Editing a minibinder against an Entomospira 4'-phosphopantetheinyl transferase

The target is a 4'-phosphopantetheinyl transferase superfamily protein from Entomospira, possibly just one domain of it: MISDVISIGHDICLIDRFEPLLYREAFLKTIFGDEELNQAESRNQYKSQYLAGSWVAKESLSKAFGLGIFDWYLPDAQWLHSQQKGGRMWFFTETCGLNPRGYIVKTSVSYESNLASAVTIVLKS

The starting binder has 66 residues: DETIELPFRLRGHRFRLIIRDDRVRVFRVGEDGDETEIAKFPFPNRRDEEEVIEVVRDMLEFFGFI

Modelled complex:
Amino acid sequence: MISDVISIGHDICLIDRFEPLLYREAFLKTIFGDEELNQAESRNQYKSQYLAGSWVAKESLSKAFGLGIFDWYLPDAQWLHSQQKGGRMWFFTETCGLNPRGYIVKTSVSYESNLASAVTIVLKS
Amino acid sequence: DETIELPFRLRGHRFRLIIRDDRVRVFRVGEDGDETEIAKFPFPNRRDEEEVIEVVRDMLEFFGFI
């Protein structure tokens, strides 16, 4: 039995950091998964906010697992809108370097003006 | 299994890329030639040097290395 682990990660980001990057597809694919990019594209004028939310969520997630942002393949964890849940939730690939299996991961993202902020809490399941 | 090394300059800063095993390592090169690794990331199926440089430039700007 793996012991319970409680950890927290937080990050904040300017939404406008993504404005000059909206069409830099090769770069965006190093951060975001294909479905994240598909959903972001459907947001029209809110694309930068959507991407910033995904970014800050991934940063907070990385911190909660004690890894640097360059220590794992970021597209392996997608922060996706789900109509069934009425919000965004994590979808992890089986090969995700964070090794999230066996944990309960909760992330909340908030926006204010030009800021996106995320908190991630990791609990043993 | 080949290692590709690419020097480049951006906004007066010197950088060196090392590409091996579908991974890119980015080094800043100081005035004395000292190198500091500032980033590394997976880059599967990268064989186009121009695309790698374009992505690294975007990364450098996004993370504030330049």

The site on the target comprises R17, F18, A26, F27, K29, T30 and W55 in helices, and L21, R24, I69, F70 and Y73 in loops. The binder meets this largely hydrophobic surface with its first helix and fourth strand. All structures and binding outcomes here are computed, and none has been measured. Each step edits the running best, initially the starting binder.

We begin with F63H, at a helix phenylalanine that rests against the target's W55, I69 and F70. If tested, it should come out level with the running best, so it is not kept. Histidine gives up target I69 but retains W55 and F70, suggesting that a smaller, more polar ring can serve here.

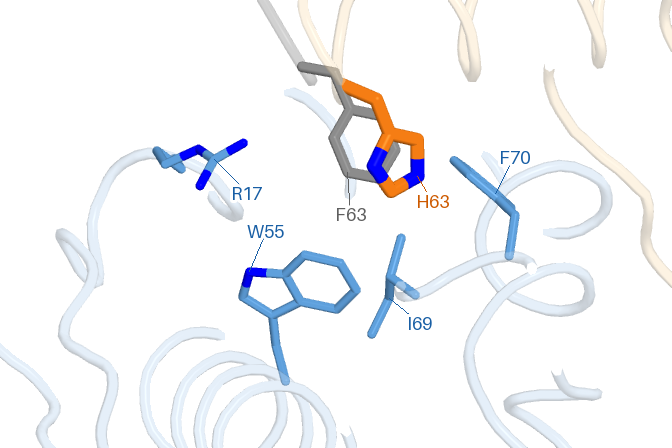
F63H beside target R17, W55, I69 and F70, with the old side chain gray, the new one orange and target residues blue. In every panel, a dashed line is a polar contact in that particular model; the text follows the consensus of the predictions, so the two can differ.

F43L replaces a loop residue that has no steady hold on the target. The binder bearing it is predicted to engage about as tightly as the running best, which stands. Leucine finds no lasting contact either.

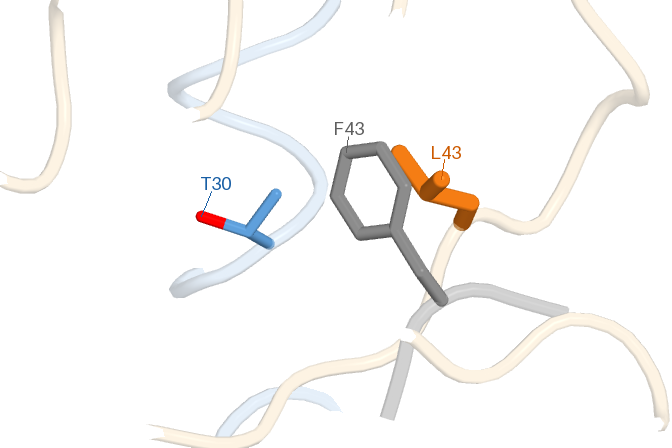
F43L near target T30.

K40A trims a fourth-strand lysine that grazes the target's F70 and D71. When you put it into the binder, predicted affinity holds, and the edit is set aside. Alanine still grazes target F70, so the long side chain seems to add little.

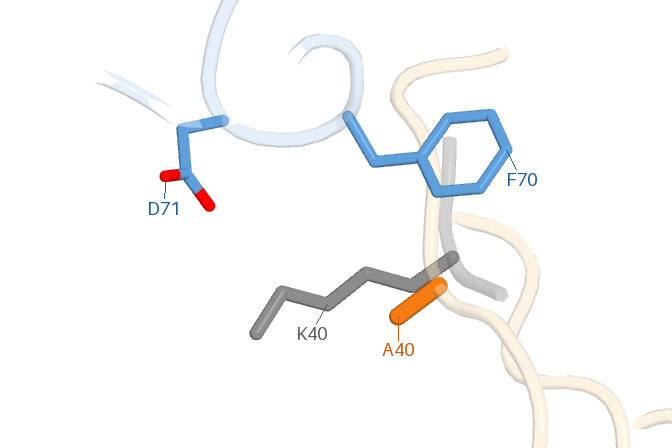
K40A with target F70 and D71.

R46V changes a loop arginine that makes no regular target contact. Once it is introduced, the modelled interaction persists essentially unaltered, and the arginine stays. Valine is just as uninvolved.

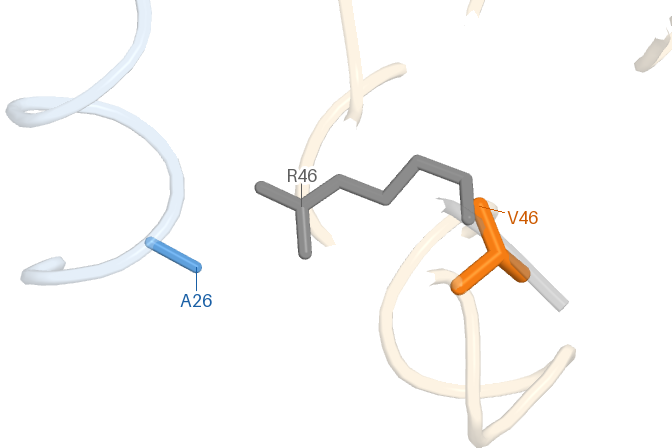
R46V near target A26.

R57E reverses a charge on the helix, at a residue with no consistent partner on the target. It should come out level with the running best and is not adopted. Glutamate gains no partner, which probably explains why the charge matters so little.

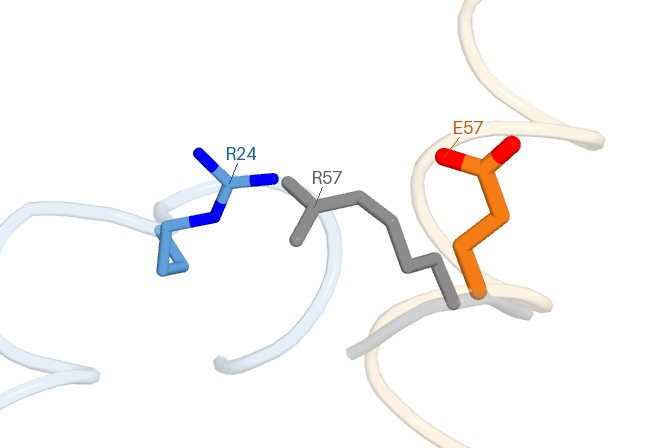
R57E near target R24.

P42Q and M59T come together. The strand proline lies against target Y73, and the helix methionine against target F27 and F70. The binder bearing both is predicted to engage more tightly and becomes the running best. Glutamine keeps the contact with target Y73, threonine only brushes target F27, and binder K40 settles onto target F70. Glutamine may suit a strand better than proline, which lacks a backbone NH, but neither edit can be credited alone.

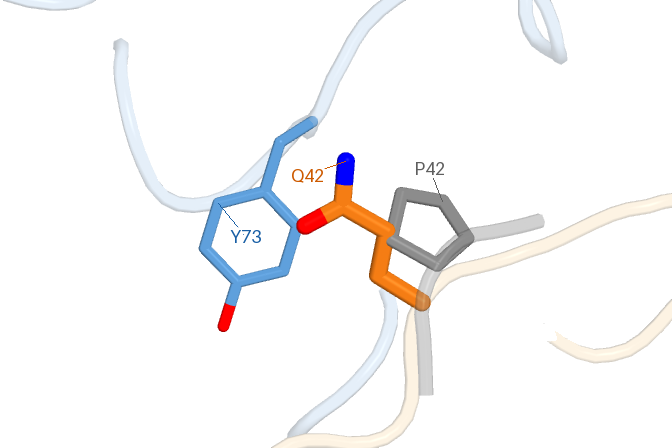
P42Q with target Y73.

P44K alters a loop proline that lightly touches target Y73. With it in the binder, computed affinity holds, and the running best is unchanged. Lysine makes the same glancing contact, apparently too marginal to matter.

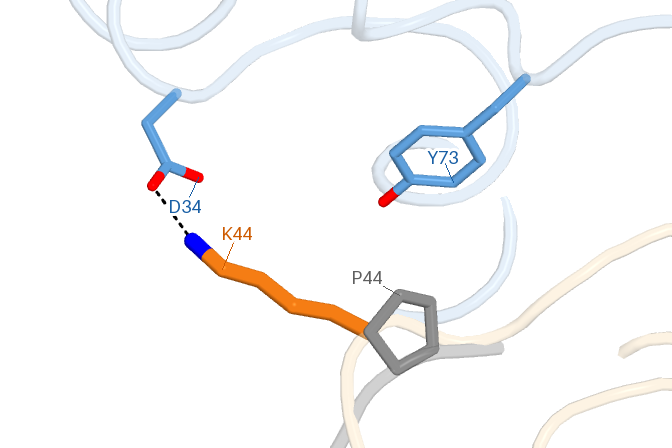
P44K with target D34 and Y73.

T59I and F62R both alter the helix. T59 brushes target F27, while F62 nestles among the target's R17, F18, L21, F27 and W55 and makes a backbone hydrogen bond to R17. Once they are introduced, the predicted interaction weakens, and both are dropped. The binder shifts its position. Isoleucine reaches target F27, T30 and F70, but arginine keeps only L21 and F27, loses the hydrogen bond and sits near the positive target R24. Losing the ring and adding repulsion probably outweigh the extra packing.

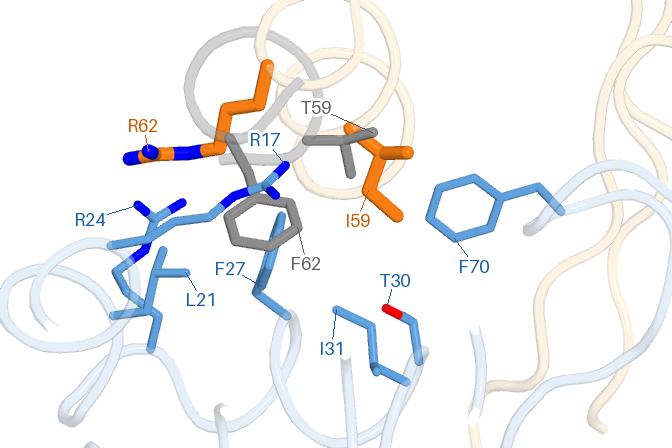
T59I and F62R with target R17, L21, R24, F27, T30 and F70.

F62M edits that same well-surrounded phenylalanine on its own. If tested, it should fall behind the running best, so it is discarded. Methionine also holds only target L21 and F27, the hydrogen bond goes, and the binder again shifts. Hydrophobicity alone therefore seems insufficient, and this pocket probably needs the ring's shape.

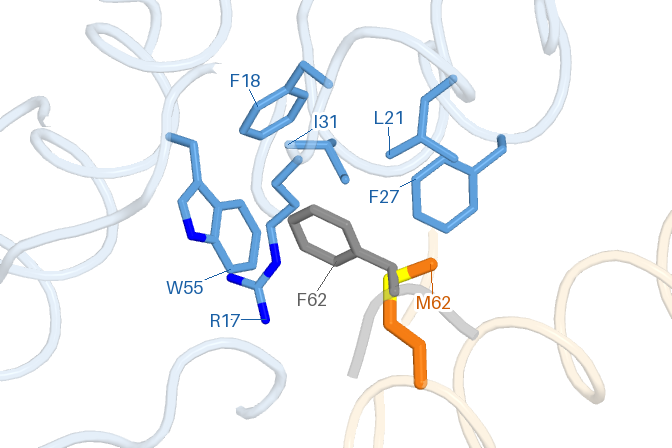
F62M with target R17, F18, L21, F27 and W55.

D58S and F62L change the pocket phenylalanine along with a helix aspartate that leans on target F27 and forms a salt bridge with target R24. The binder bearing them is predicted to engage far less tightly and is not kept. The model cannot place it reliably, so there are no new contacts to read. Removing both a ring and a charge pair is a plausible cause, though their shares cannot be separated.

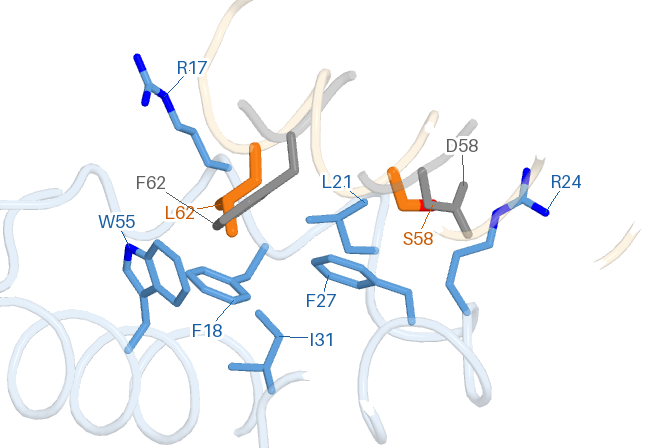
D58S and F62L with target R17, F18, L21, R24, F27 and W55.

K40A now returns in a binder carrying Q42 and T59, where the lysine lies against target F70. When you put it in, predicted affinity rises, making this the running best. Alanine keeps that contact, binder R23 gains a hydrogen bond to the backbone of target F70, and binder D58 reaches target L21. The smaller side chain may allow a closer approach. Since this edit was neutral earlier, its value evidently depends on the surrounding sequence.

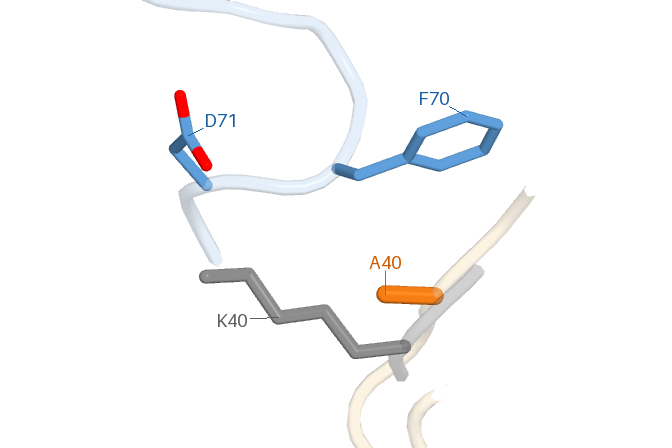
K40A with target F70 and D71.

E61L and F63H edit the helix, where E61 skims target P20 and L21, and F63 now rests on target W55 and F70. Once they are introduced, the modelled interaction stays about the same, and neither is retained. Leucine finds no steady contact and binder A40 leaves target F70, but histidine again keeps target W55 and F70.

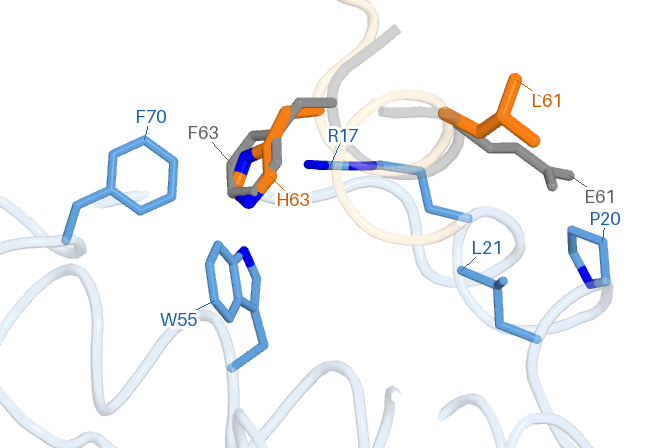
E61L and F63H with target P20, L21, W55 and F70.

F41Y adds a hydroxyl to a strand residue that sits against target T30. It should come out behind the running best and is dropped. Tyrosine still meets target T30, but binder R23 and A40 both lose their hold on target F70. The hydroxyl may nudge the sheet out of its preferred position.

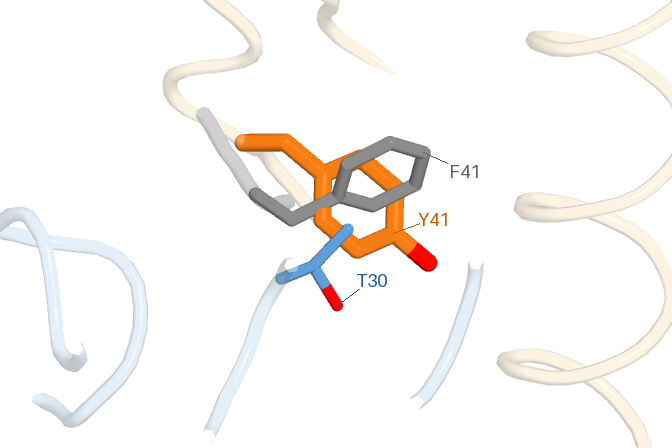
F41Y with target T30.

F43W enlarges a loop residue that by now also touches target T30. The binder bearing it is expected to engage less tightly, so phenylalanine stays. Tryptophan keeps the same partner, and the contacts do not explain the loss.

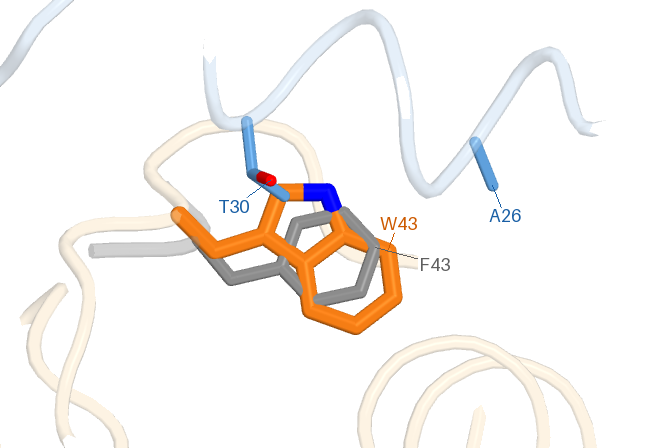
F43W with target A26 and T30.

A40L and E61G change the strand alanine against target F70 and the helix glutamate that skims target P20 and L21. With both in the binder, predicted affinity falls sharply, and the pair is discarded. No trustworthy bound arrangement emerges. Branched leucine might crowd target F70, and glycine might loosen the helix, but either could be responsible.

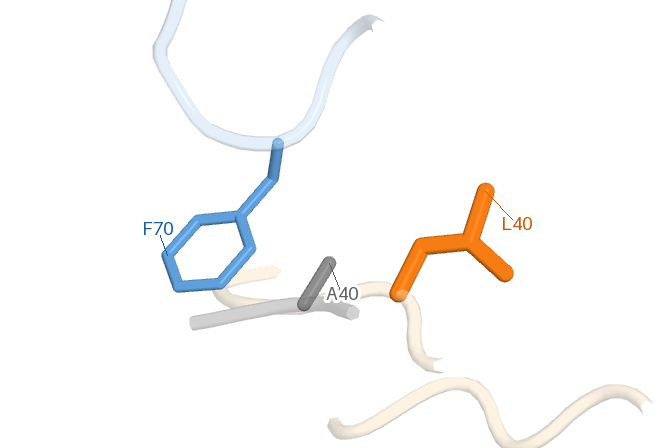
A40L with target F70.

F63I replaces the ring lying on target W55 and F70. Once it is introduced, the computed interaction weakens, and the running best stands. Isoleucine loses target W55 and only grazes R17 and F70. Because histidine was tolerated, a flat ring seems to matter more here than hydrophobicity.

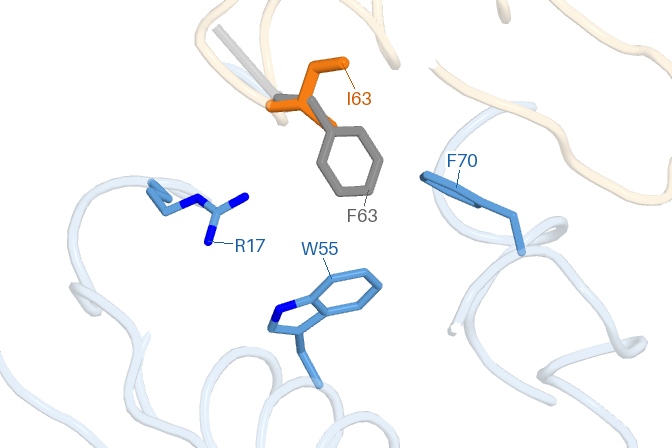
F63I with target R17, W55 and F70.

I38V and F62W shorten a strand residue that brushes target F70 and enlarge the ring in the pocket around target F18 and W55. If tested, the pair should trail the running best, so it is not adopted. Valine still brushes target F70. Tryptophan keeps the phenylalanine's contacts and adds target C13, while binder D58 loses target L21. The larger ring may fit awkwardly, although valine could share the blame.

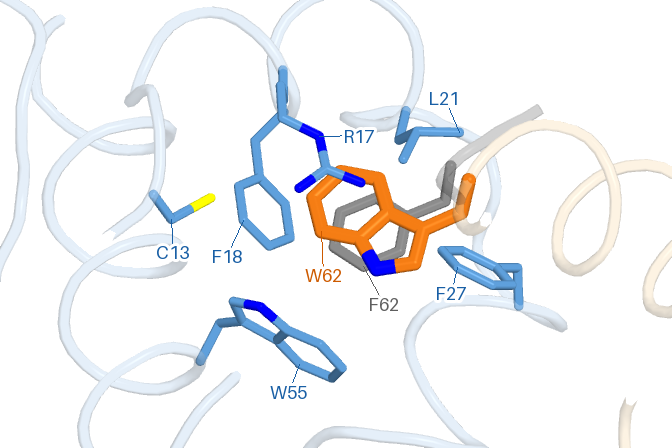
F62W with target C13, R17, F18, L21, F27 and W55.

D22R reverses the charge of a loop residue with no steady target contact. The binder bearing it is predicted to engage more tightly and becomes the running best. Arginine just reaches target Y73, binder P44 moves from target Y73 to K29, and binder A40 leaves target F70. These small changes do not clearly explain the gain.

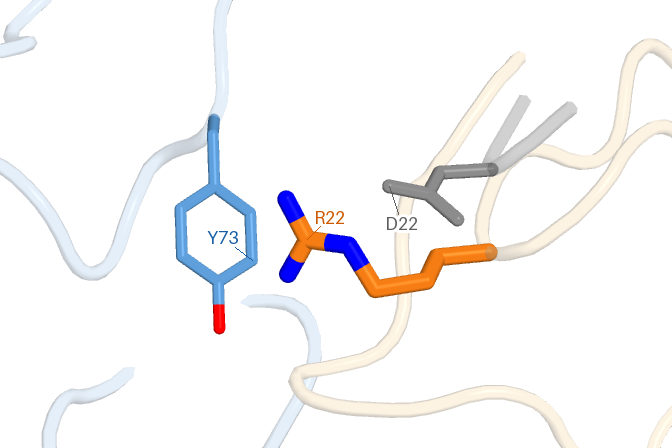
D22R with target Y73.

The best design overall carries D22R, K40A, P42Q and M59T, and is predicted to bind far better than the start, with a confidently modelled interface: DETIELPFRLRGHRFRLIIRDRRVRVFRVGEDGDETEIAAFQFPNRRDEEEVIEVVRDTLEFFGFI

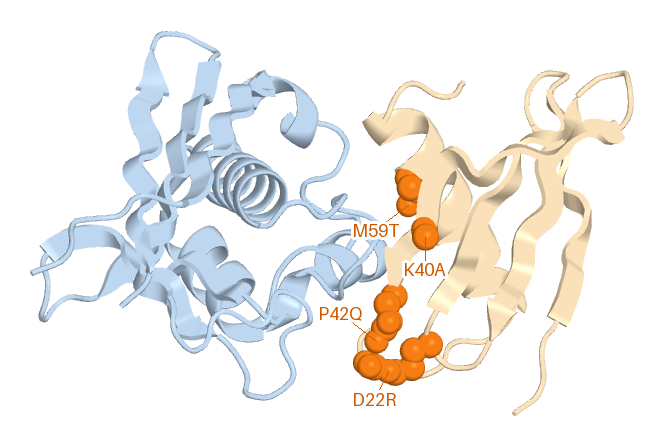
The final complex, with the target pale blue, the binder pale orange and side chains that differ from the start shown as orange spheres.

For this target, the predictions favor a helix that presents phenylalanine at binder position 62 to the pocket of target R17, F18, L21, F27 and W55, and a flat ring at 63 against target W55 and F70. In the final model, the binder's acidic E54 and D58 pair with target R24, while its E51 and V55 cover target A26. Along the binder's sheet and loops, R23 hydrogen-bonds to the backbone of target F70, A39 lies against that residue, and F41 and F43 meet target T30. The predictions also favor alanine at binder position 40 in the company of Q42 and T59, and arginine at 22.

They disfavor giving up the ring at binder position 62 or 63, tyrosine at 41 and tryptophan at 43. Tryptophan at 62, serine at 58, leucine at 40 and glycine at 61 also call for caution, though each appears only alongside another edit.